The target is the bacterial UPF0178 protein AAV35_005475.

Target sequence: MTKFTLTIWVDADSCPVKEEIRSIAYLQTIPVRFVASYDHYSPDLGEEWTFVEKGQDAVDLFILNHVNPGDVVVTQDLSLASLLLERGVYVLTPRGKLIKSFEVESIMHSKYIRMKEKRRGNYGKGPAALTRHDRMLFKERLSDILHERGM

Starting minibinder sequence: SSPEQLARRKSELQYMREQRRSMLRAAKSPAELALAAKLQRLQHKLFMLIFEAEDDDDGDDDEARAAAEAEFQRIKSAGESYIAQFRALA

The two are predicted to dock like this:
Amino acid sequence: MTKFTLTIWVDADSCPVKEEIRSIAYLQTIPVRFVASYDHYSPDLGEEWTFVEKGQDAVDLFILNHVNPGDVVVTQDLSLASLLLERGVYVLTPRGKLIKSFEVESIMHSKYIRMKEKRRGNYGKGPAALTRHDRMLFKERLSDILHERGM
Amino acid sequence: SSPEQLARRKSELQYMREQRRSMLRAAKSPAELALAAKLQRLQHKLFMLIFEAEDDDDGDDDEARAAAEAEFQRIKSAGESYIAQFRALA
Repeated sequence: MTKFTLTIWVDADSCPVKEEIRSIAYLQTIPVRFVASYDHYSPDLGEEWTFVEKGQDAVDLFILNHVNPGDVVVTQDLSLASLLLERGVYVLTPRGKLIKSFEVESIMHSKYIRMKEKRRGNYGKGPAALTRHDRMLFKERLSDILHERGM
Repeated sequence: SSPEQLARRKSELQYMREQRRSMLRAAKSPAELALAAKLQRLQHKLFMLIFEAEDDDDGDDDEARAAAEAEFQRIKSAGESYIAQFRALA
């Protein structure tokens, strides 16, 4: 089994589970890299943060350019997810879904249905806030993925 | 939407997917990766047009059908341009 040589990459501009990721990465001794635009810069943020100039898809392109096969990326962006899957990385959503290539079209179709219902005046809520249970589920899923990858 | 239009959109989707995959595997520079990402976003727009064509709610709205066909042609043309730009960089 290959030892842990992977890095966890985080699209941090839109990630609601940063502390959960940091906690698991620390316990597992796995490098984590948070990538954000300079809009989110703070001098309090540690060396595991990388800031890029604001631009269309700048965070996405930085992650795409630096990942290695076998890395884990935490993102909600289906366009980034689709590209990453072609580079041999694992994509985990903040809600704990490990995205597979064969699921991308189905997930997009679900988004189309929600958009269509919204246009018809069926105002569904946007994404619900993550509950404590959701955050615990995410941590369990990330831990499982890292264990399987490291063994 | 007509079965022929749906078939053309699905064929273009398959073509774009193959080209994007090839571009991602061959890309060596940020500029090349950016072109692959642009093609991916076009691919997602094309998915939406395919889903709309499979949805027959607006079957008698000629303006909507014409708008969707114009958008398809814009997506196809933009995709050809990104692919050509990638080949020029390689």

All structures here are predicted, and every verdict on binding is computed from them rather than measured.

## Mutant 1: Arg41→Gln

Arg41→Gln makes predicted binding far weaker. In the starting design, Arg41 on binder helix 2 forms salt bridges with the target's Asp57, Asp60 and Asp77. With glutamine, the binder cannot be placed reliably, probably because a shorter, neutral side chain cannot balance this cluster of negative charge.

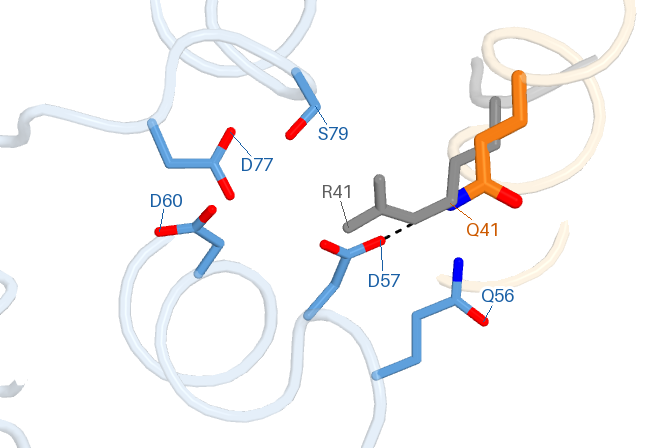
Arg41→Gln, with the old side chain gray, the new one orange, and target residues including Asp57, Asp60 and Asp77 blue. Each close-up shows one of several predicted models, with close polar atoms joined by dashes; some don't hold up in repeat predictions, and the text doesn't count them.

## Mutant 2: Gln40→Lys and Met48→Tyr

For Gln40→Lys with Met48→Tyr, the predicted consequence is a large loss in complex formation. On helix 2, Gln40 originally rests against target Ser79, Ser82 and Leu83, and Met48 against target Tyr112. The mutant has no dependable binding geometry, and either the added charge or the added bulk could be responsible.

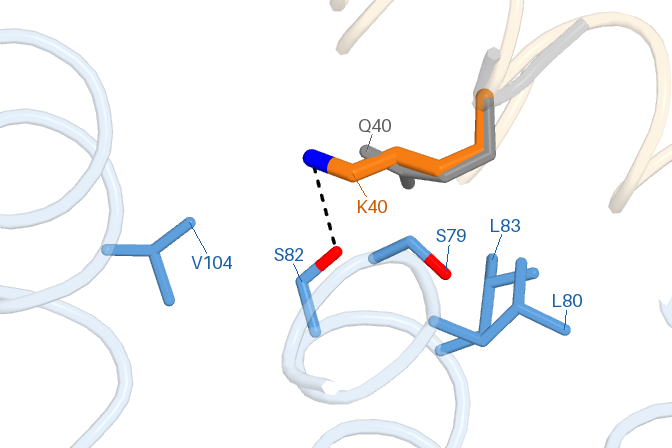
Gln40→Lys beside target Ser79, Ser82 and Leu83.

## Mutant 3: Gln14→Asp and Met48→Leu

Compared with the running best, Gln14→Asp with Met48→Leu produces looser predicted binding. Position 14, on helix 1, has no lasting target contact before or after. Leu48 retains target Tyr112 and adds Met108, but binder Phe51 loses Met108 and binder Leu24 loses target Arg87. Branched leucine may disturb nearby packing, although the mutations cannot be separated.

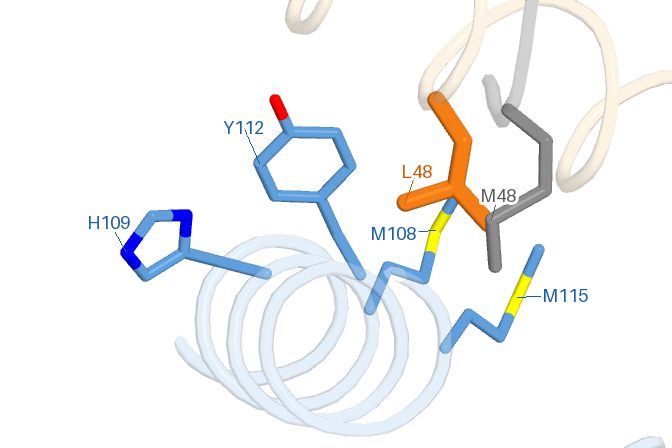
Met48→Leu near target Met108 and Tyr112.

## Mutant 4: Glu12→Leu and Gln40→Lys

With Glu12→Leu and Gln40→Lys in place, the binder is predicted to bind far more loosely. Glu12 on helix 1 has no stable target partner, whereas Gln40 lies against target Ser79, Ser82 and Leu83. Both mutants carrying Lys40 lack a credible complex, suggesting that this uncharged patch disfavors lysine, though neither isolates it.

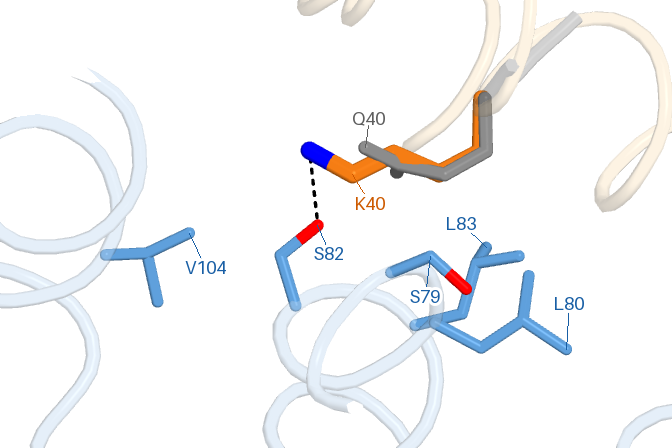
Gln40→Lys among target Ser79, Leu80, Ser82 and Leu83.

## Mutant 5: Phe51→Asp

Phe51→Asp makes modelled binding much weaker. The Phe51 ring, on helix 2, covers target Met108, His109 and Tyr112. A small carboxylate is costly to strip of water and presumably suits this largely nonpolar surface poorly. The mutant's placement is too uncertain to assign new contacts.

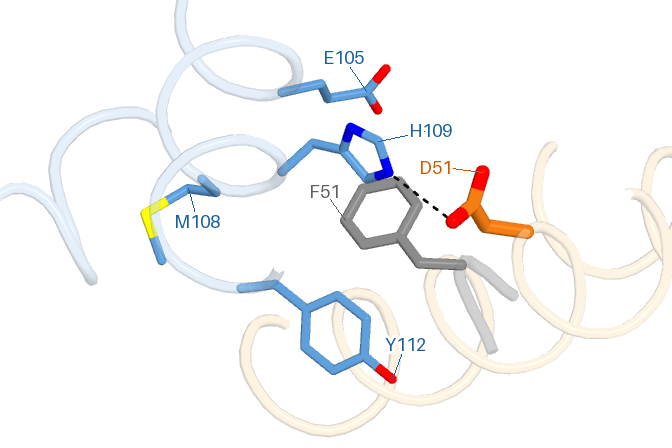
Phe51→Asp facing target Met108, His109 and Tyr112.

## Mutant 6: Ala34→Lys and Phe51→Arg

Ala34→Lys with Phe51→Arg brings a large computed loss in complex formation. On helix 2, Ala34 meets target Leu61, and Phe51 meets target Met108, His109 and Tyr112. Both become long, charged residues, and no reliable complex emerges. Either could spoil the nonpolar packing.

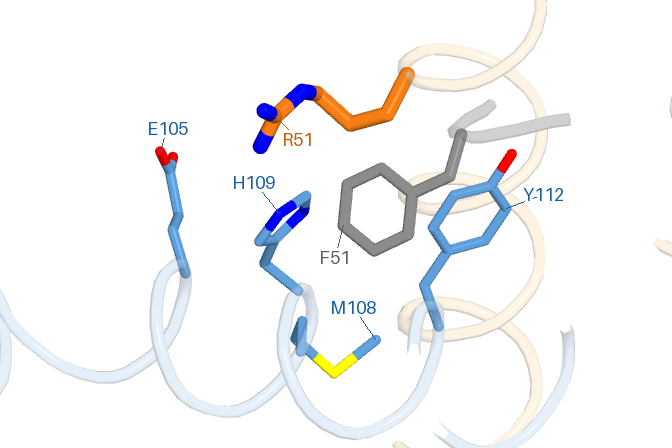
Phe51→Arg near target Glu105, Met108, His109 and Tyr112.

## Mutant 7: Arg21→Thr and Glu52→Val

Arg21→Thr with Glu52→Val produces far looser predicted binding than the running best, which is still the starting design. Arg21 on helix 1 forms a salt bridge with target Glu86, and Glu52 on helix 2 leans on target Tyr112. The mutant finds no convincing position. Its shorter, β-branched side chains may forfeit these contacts or destabilize the helices.

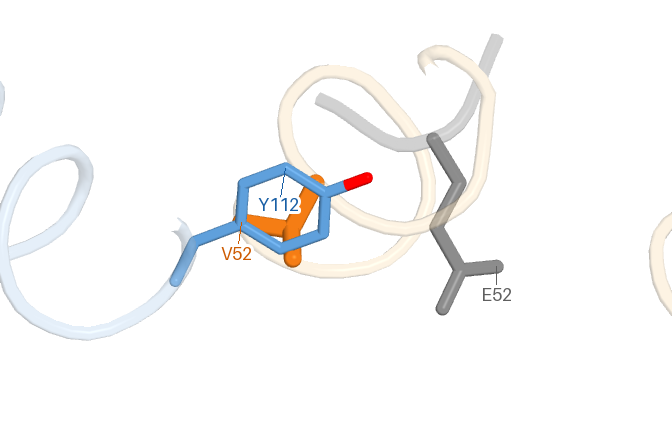
Glu52→Val beside target Tyr112, with the mutant laid onto the earlier design's pose.

## Mutant 8: Pro30→Val

With Pro30→Val in place, the binder is predicted to bind more tightly, and becomes the running best. Both residues merely graze target Asn65, and binder Leu24 loses target Arg87, so the contacts do not explain the gain. Replacing proline may let this end of helix 2 adopt a more suitable backbone shape.

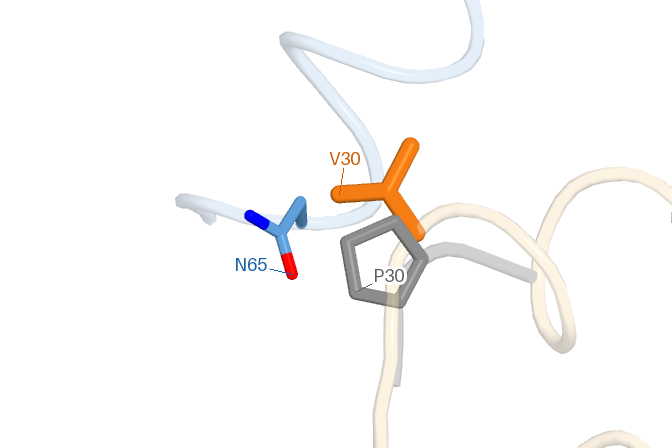
Pro30→Val next to target Asn65.

## Mutant 9: Phe51→Trp

Phe51→Trp makes predicted binding weaker. In the running best, Phe51 lies against target His109 and Tyr112. Tryptophan keeps His109 and hydrogen-bonds to it, but gives up Tyr112. Binder Val30 and Ala37 gain packing, while binder Arg21, Ala34 and Gln40 lose target Glu86, Leu61 and Ser79, respectively. The larger ring seems to shift the interface at a cost that the hydrogen bond does not repay.

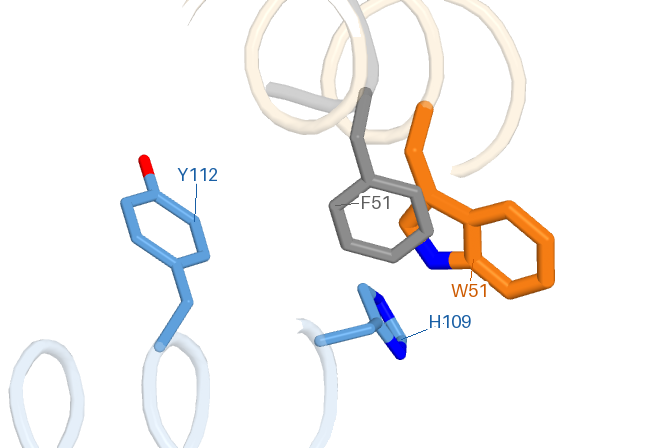
Phe51→Trp beside target His109 and Tyr112.

## Mutant 10: Arg17→Phe

For Arg17→Phe, the modelled consequence is a large loss in complex formation. Arg17 on helix 1 forms a salt bridge with target Glu105, whereas phenylalanine finds no lasting partner. Despite some new contacts elsewhere, binder Gln40 loses target Ser79 and Ser82, and binder Arg41 loses target Asp60. This wider rearrangement may matter more than the Glu105 bridge itself.

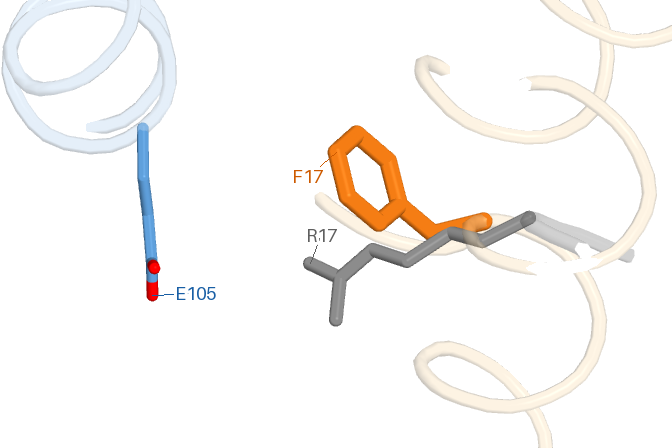
Arg17→Phe near target Glu105.

## Mutant 11: Leu33→Phe

Compared with the running best, Leu33→Phe produces far looser predicted binding. Leu33 on helix 2 fits against target Leu64 and Asn65, but the mutant has no trustworthy binding geometry. Both side chains are hydrophobic, so the ring's size and flat shape are the likely problem.

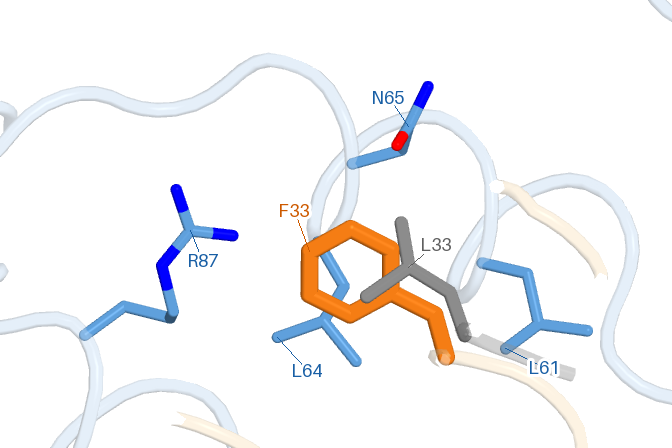
Leu33→Phe facing target Leu61, Leu64 and Asn65.

## Mutant 12: Leu33→Tyr

Once Leu33→Tyr is introduced, the binder is expected to bind far more loosely. Leucine's fit against target Leu64 and Asn65 again gives way to an uncertain placement. The hydroxyl offers no rescue, supporting the inference that this site accommodates aromatic rings poorly.

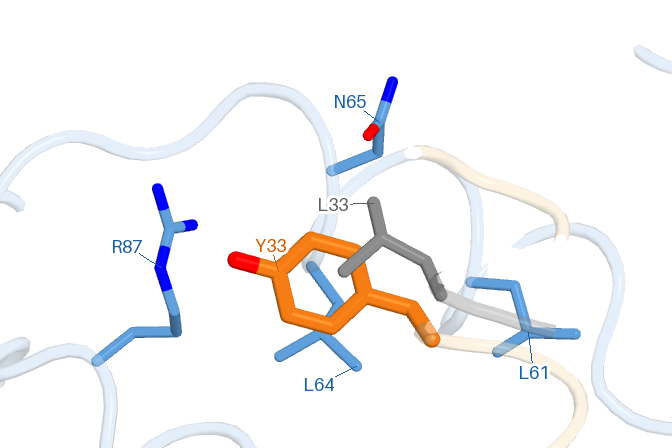
Leu33→Tyr near target Leu64, Asn65 and Arg87.

## Mutant 13: Phe51→Arg

Phe51→Arg on its own makes predicted binding far weaker. Arginine stays against target Tyr112 and adds a backbone hydrogen bond with it, but leaves target His109. Some packing appears elsewhere, yet binder Gln40 loses target Ser79 and Ser82, and binder Arg41 loses target Asp60. Together with the aspartate and tryptophan results, this suggests a preference for an uncharged ring of moderate size.

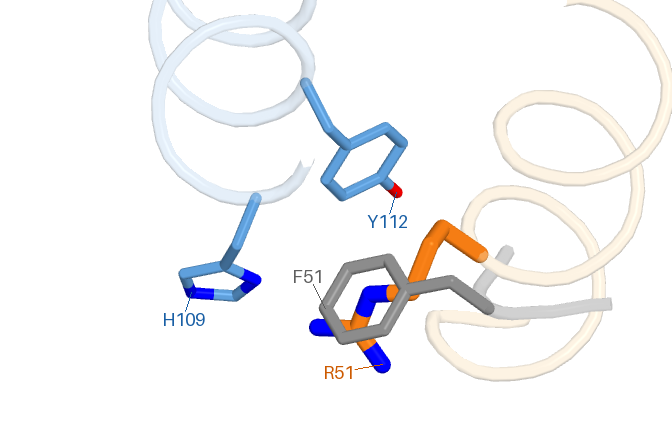
Phe51→Arg beside target His109 and Tyr112.

## Mutant 14: Val30→Gln and Phe47→Thr

Val30→Gln with Phe47→Thr brings a large predicted loss in complex formation. On helix 2, Val30 only brushes target Asn65, while Phe47 rests on target Glu105 and Met108. No reliable complex remains to show which mutation does the damage.

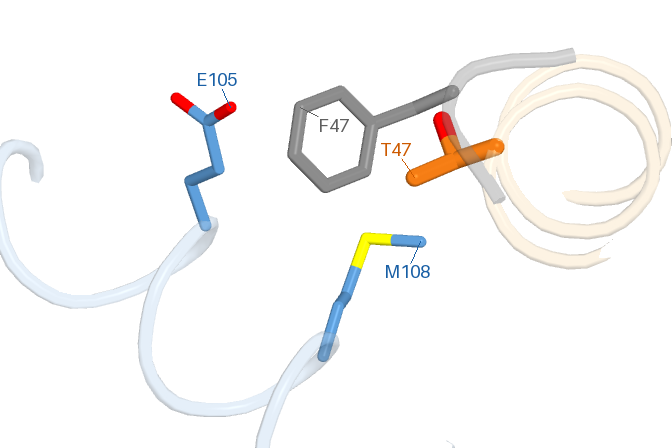
Phe47→Thr facing target Glu105 and Met108.

## Mutant 15: Phe47→Gln and Ala90→Gln

Compared with the running best, Phe47→Gln with Ala90→Gln produces tighter predicted binding, and both are carried forward. Gln47 only skims target Glu105, where phenylalanine covers Glu105 and Met108. Position 90, at the binder's C terminus, has no steady partner in either form.

Binder Ala37 and Gln40 gain target Leu80, and binder Glu52 gains a salt bridge to target Arg119. Meanwhile, binder Arg17, Ala34 and Gln40 lose target Glu105, Leu61 and Ser79, respectively. Polar, helix-compatible glutamine may suit a site beside glutamate, but these mixed changes establish neither the cause nor the mutation responsible.

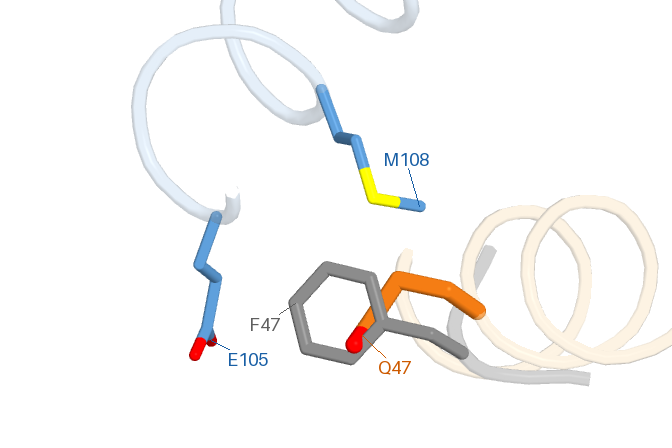
Phe47→Gln near target Glu105 and Met108.

## Mutant 16: Ala37→Leu

With Ala37→Leu in place, the binder is predicted to bind more tightly, and the mutation is kept. Ala37 on helix 2 reaches only target Leu80, whereas leucine spans target Asp57, Leu61, Ser79 and Leu83. Binder Arg17 and Ala34 recover target Glu105 and Leu61, and binder Gln40 trades target Leu80 for Ser79. The larger aliphatic side chain probably fills space left by alanine and seats its neighbors better.

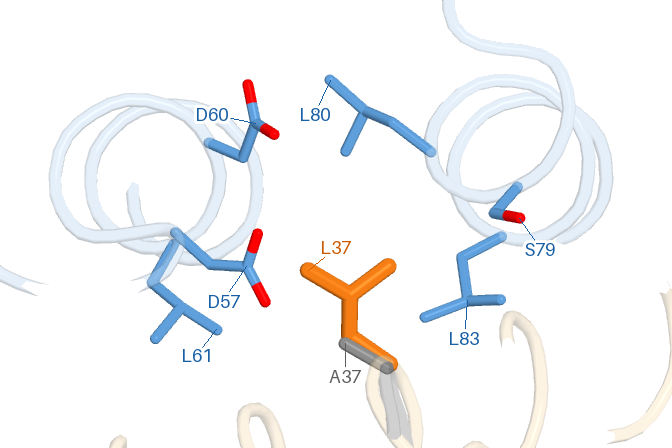
Ala37→Leu among target Asp57, Leu61, Ser79 and Leu83.

## The design and its target

The overall best design carries Pro30→Val, Ala37→Leu, Phe47→Gln and Ala90→Gln. It is predicted to bind far better than the starting design, through a confidently modelled interface.

Final sequence: SSPEQLARRKSELQYMREQRRSMLRAAKSVAELALALKLQRLQHKLQMLIFEAEDDDDGDDDEARAAAEAEFQRIKSAGESYIAQFRALQ

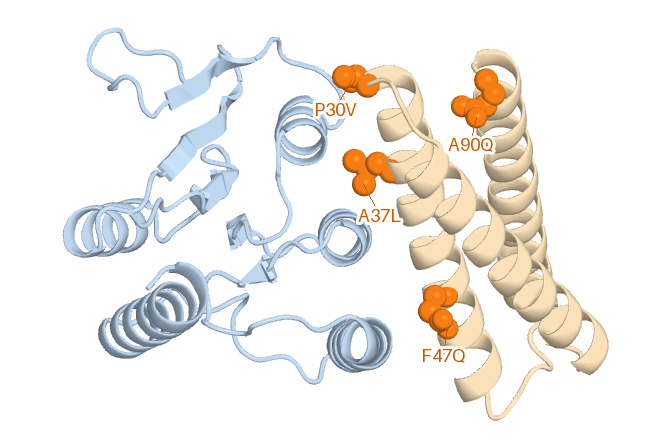
The whole final complex, with the target pale blue, the binder pale orange, and side chains that differ from the start as orange spheres.

The predictions favor a binder whose helix 2 combines charge pairing with closely fitted packing. Arg41 supplies a long, positive side chain to the target's Asp57, Asp60 and Asp77. Leucine suits binder position 33, against target Leu64 and Asn65, and position 37, between target Leu61 and Leu83. Binder Gln40 and His44 cover the surface around target Ser79, while Met48 and Phe51 meet target Met108 and Tyr112. Valine is favored over proline at binder position 30, and position 47 need not be aromatic.

Salt bridges flank this core in the modelled complex. Binder Arg17 and Arg20 pair with target Glu105 and Glu86, and binder Glu52 and Asp55 with target Arg119 and Lys116.

In the binder, the predictions argue against neutral glutamine at 41, aromatic rings at 33, phenylalanine at 17, and charge or a larger ring at 51. With less certainty, they also argue against lysine at 40.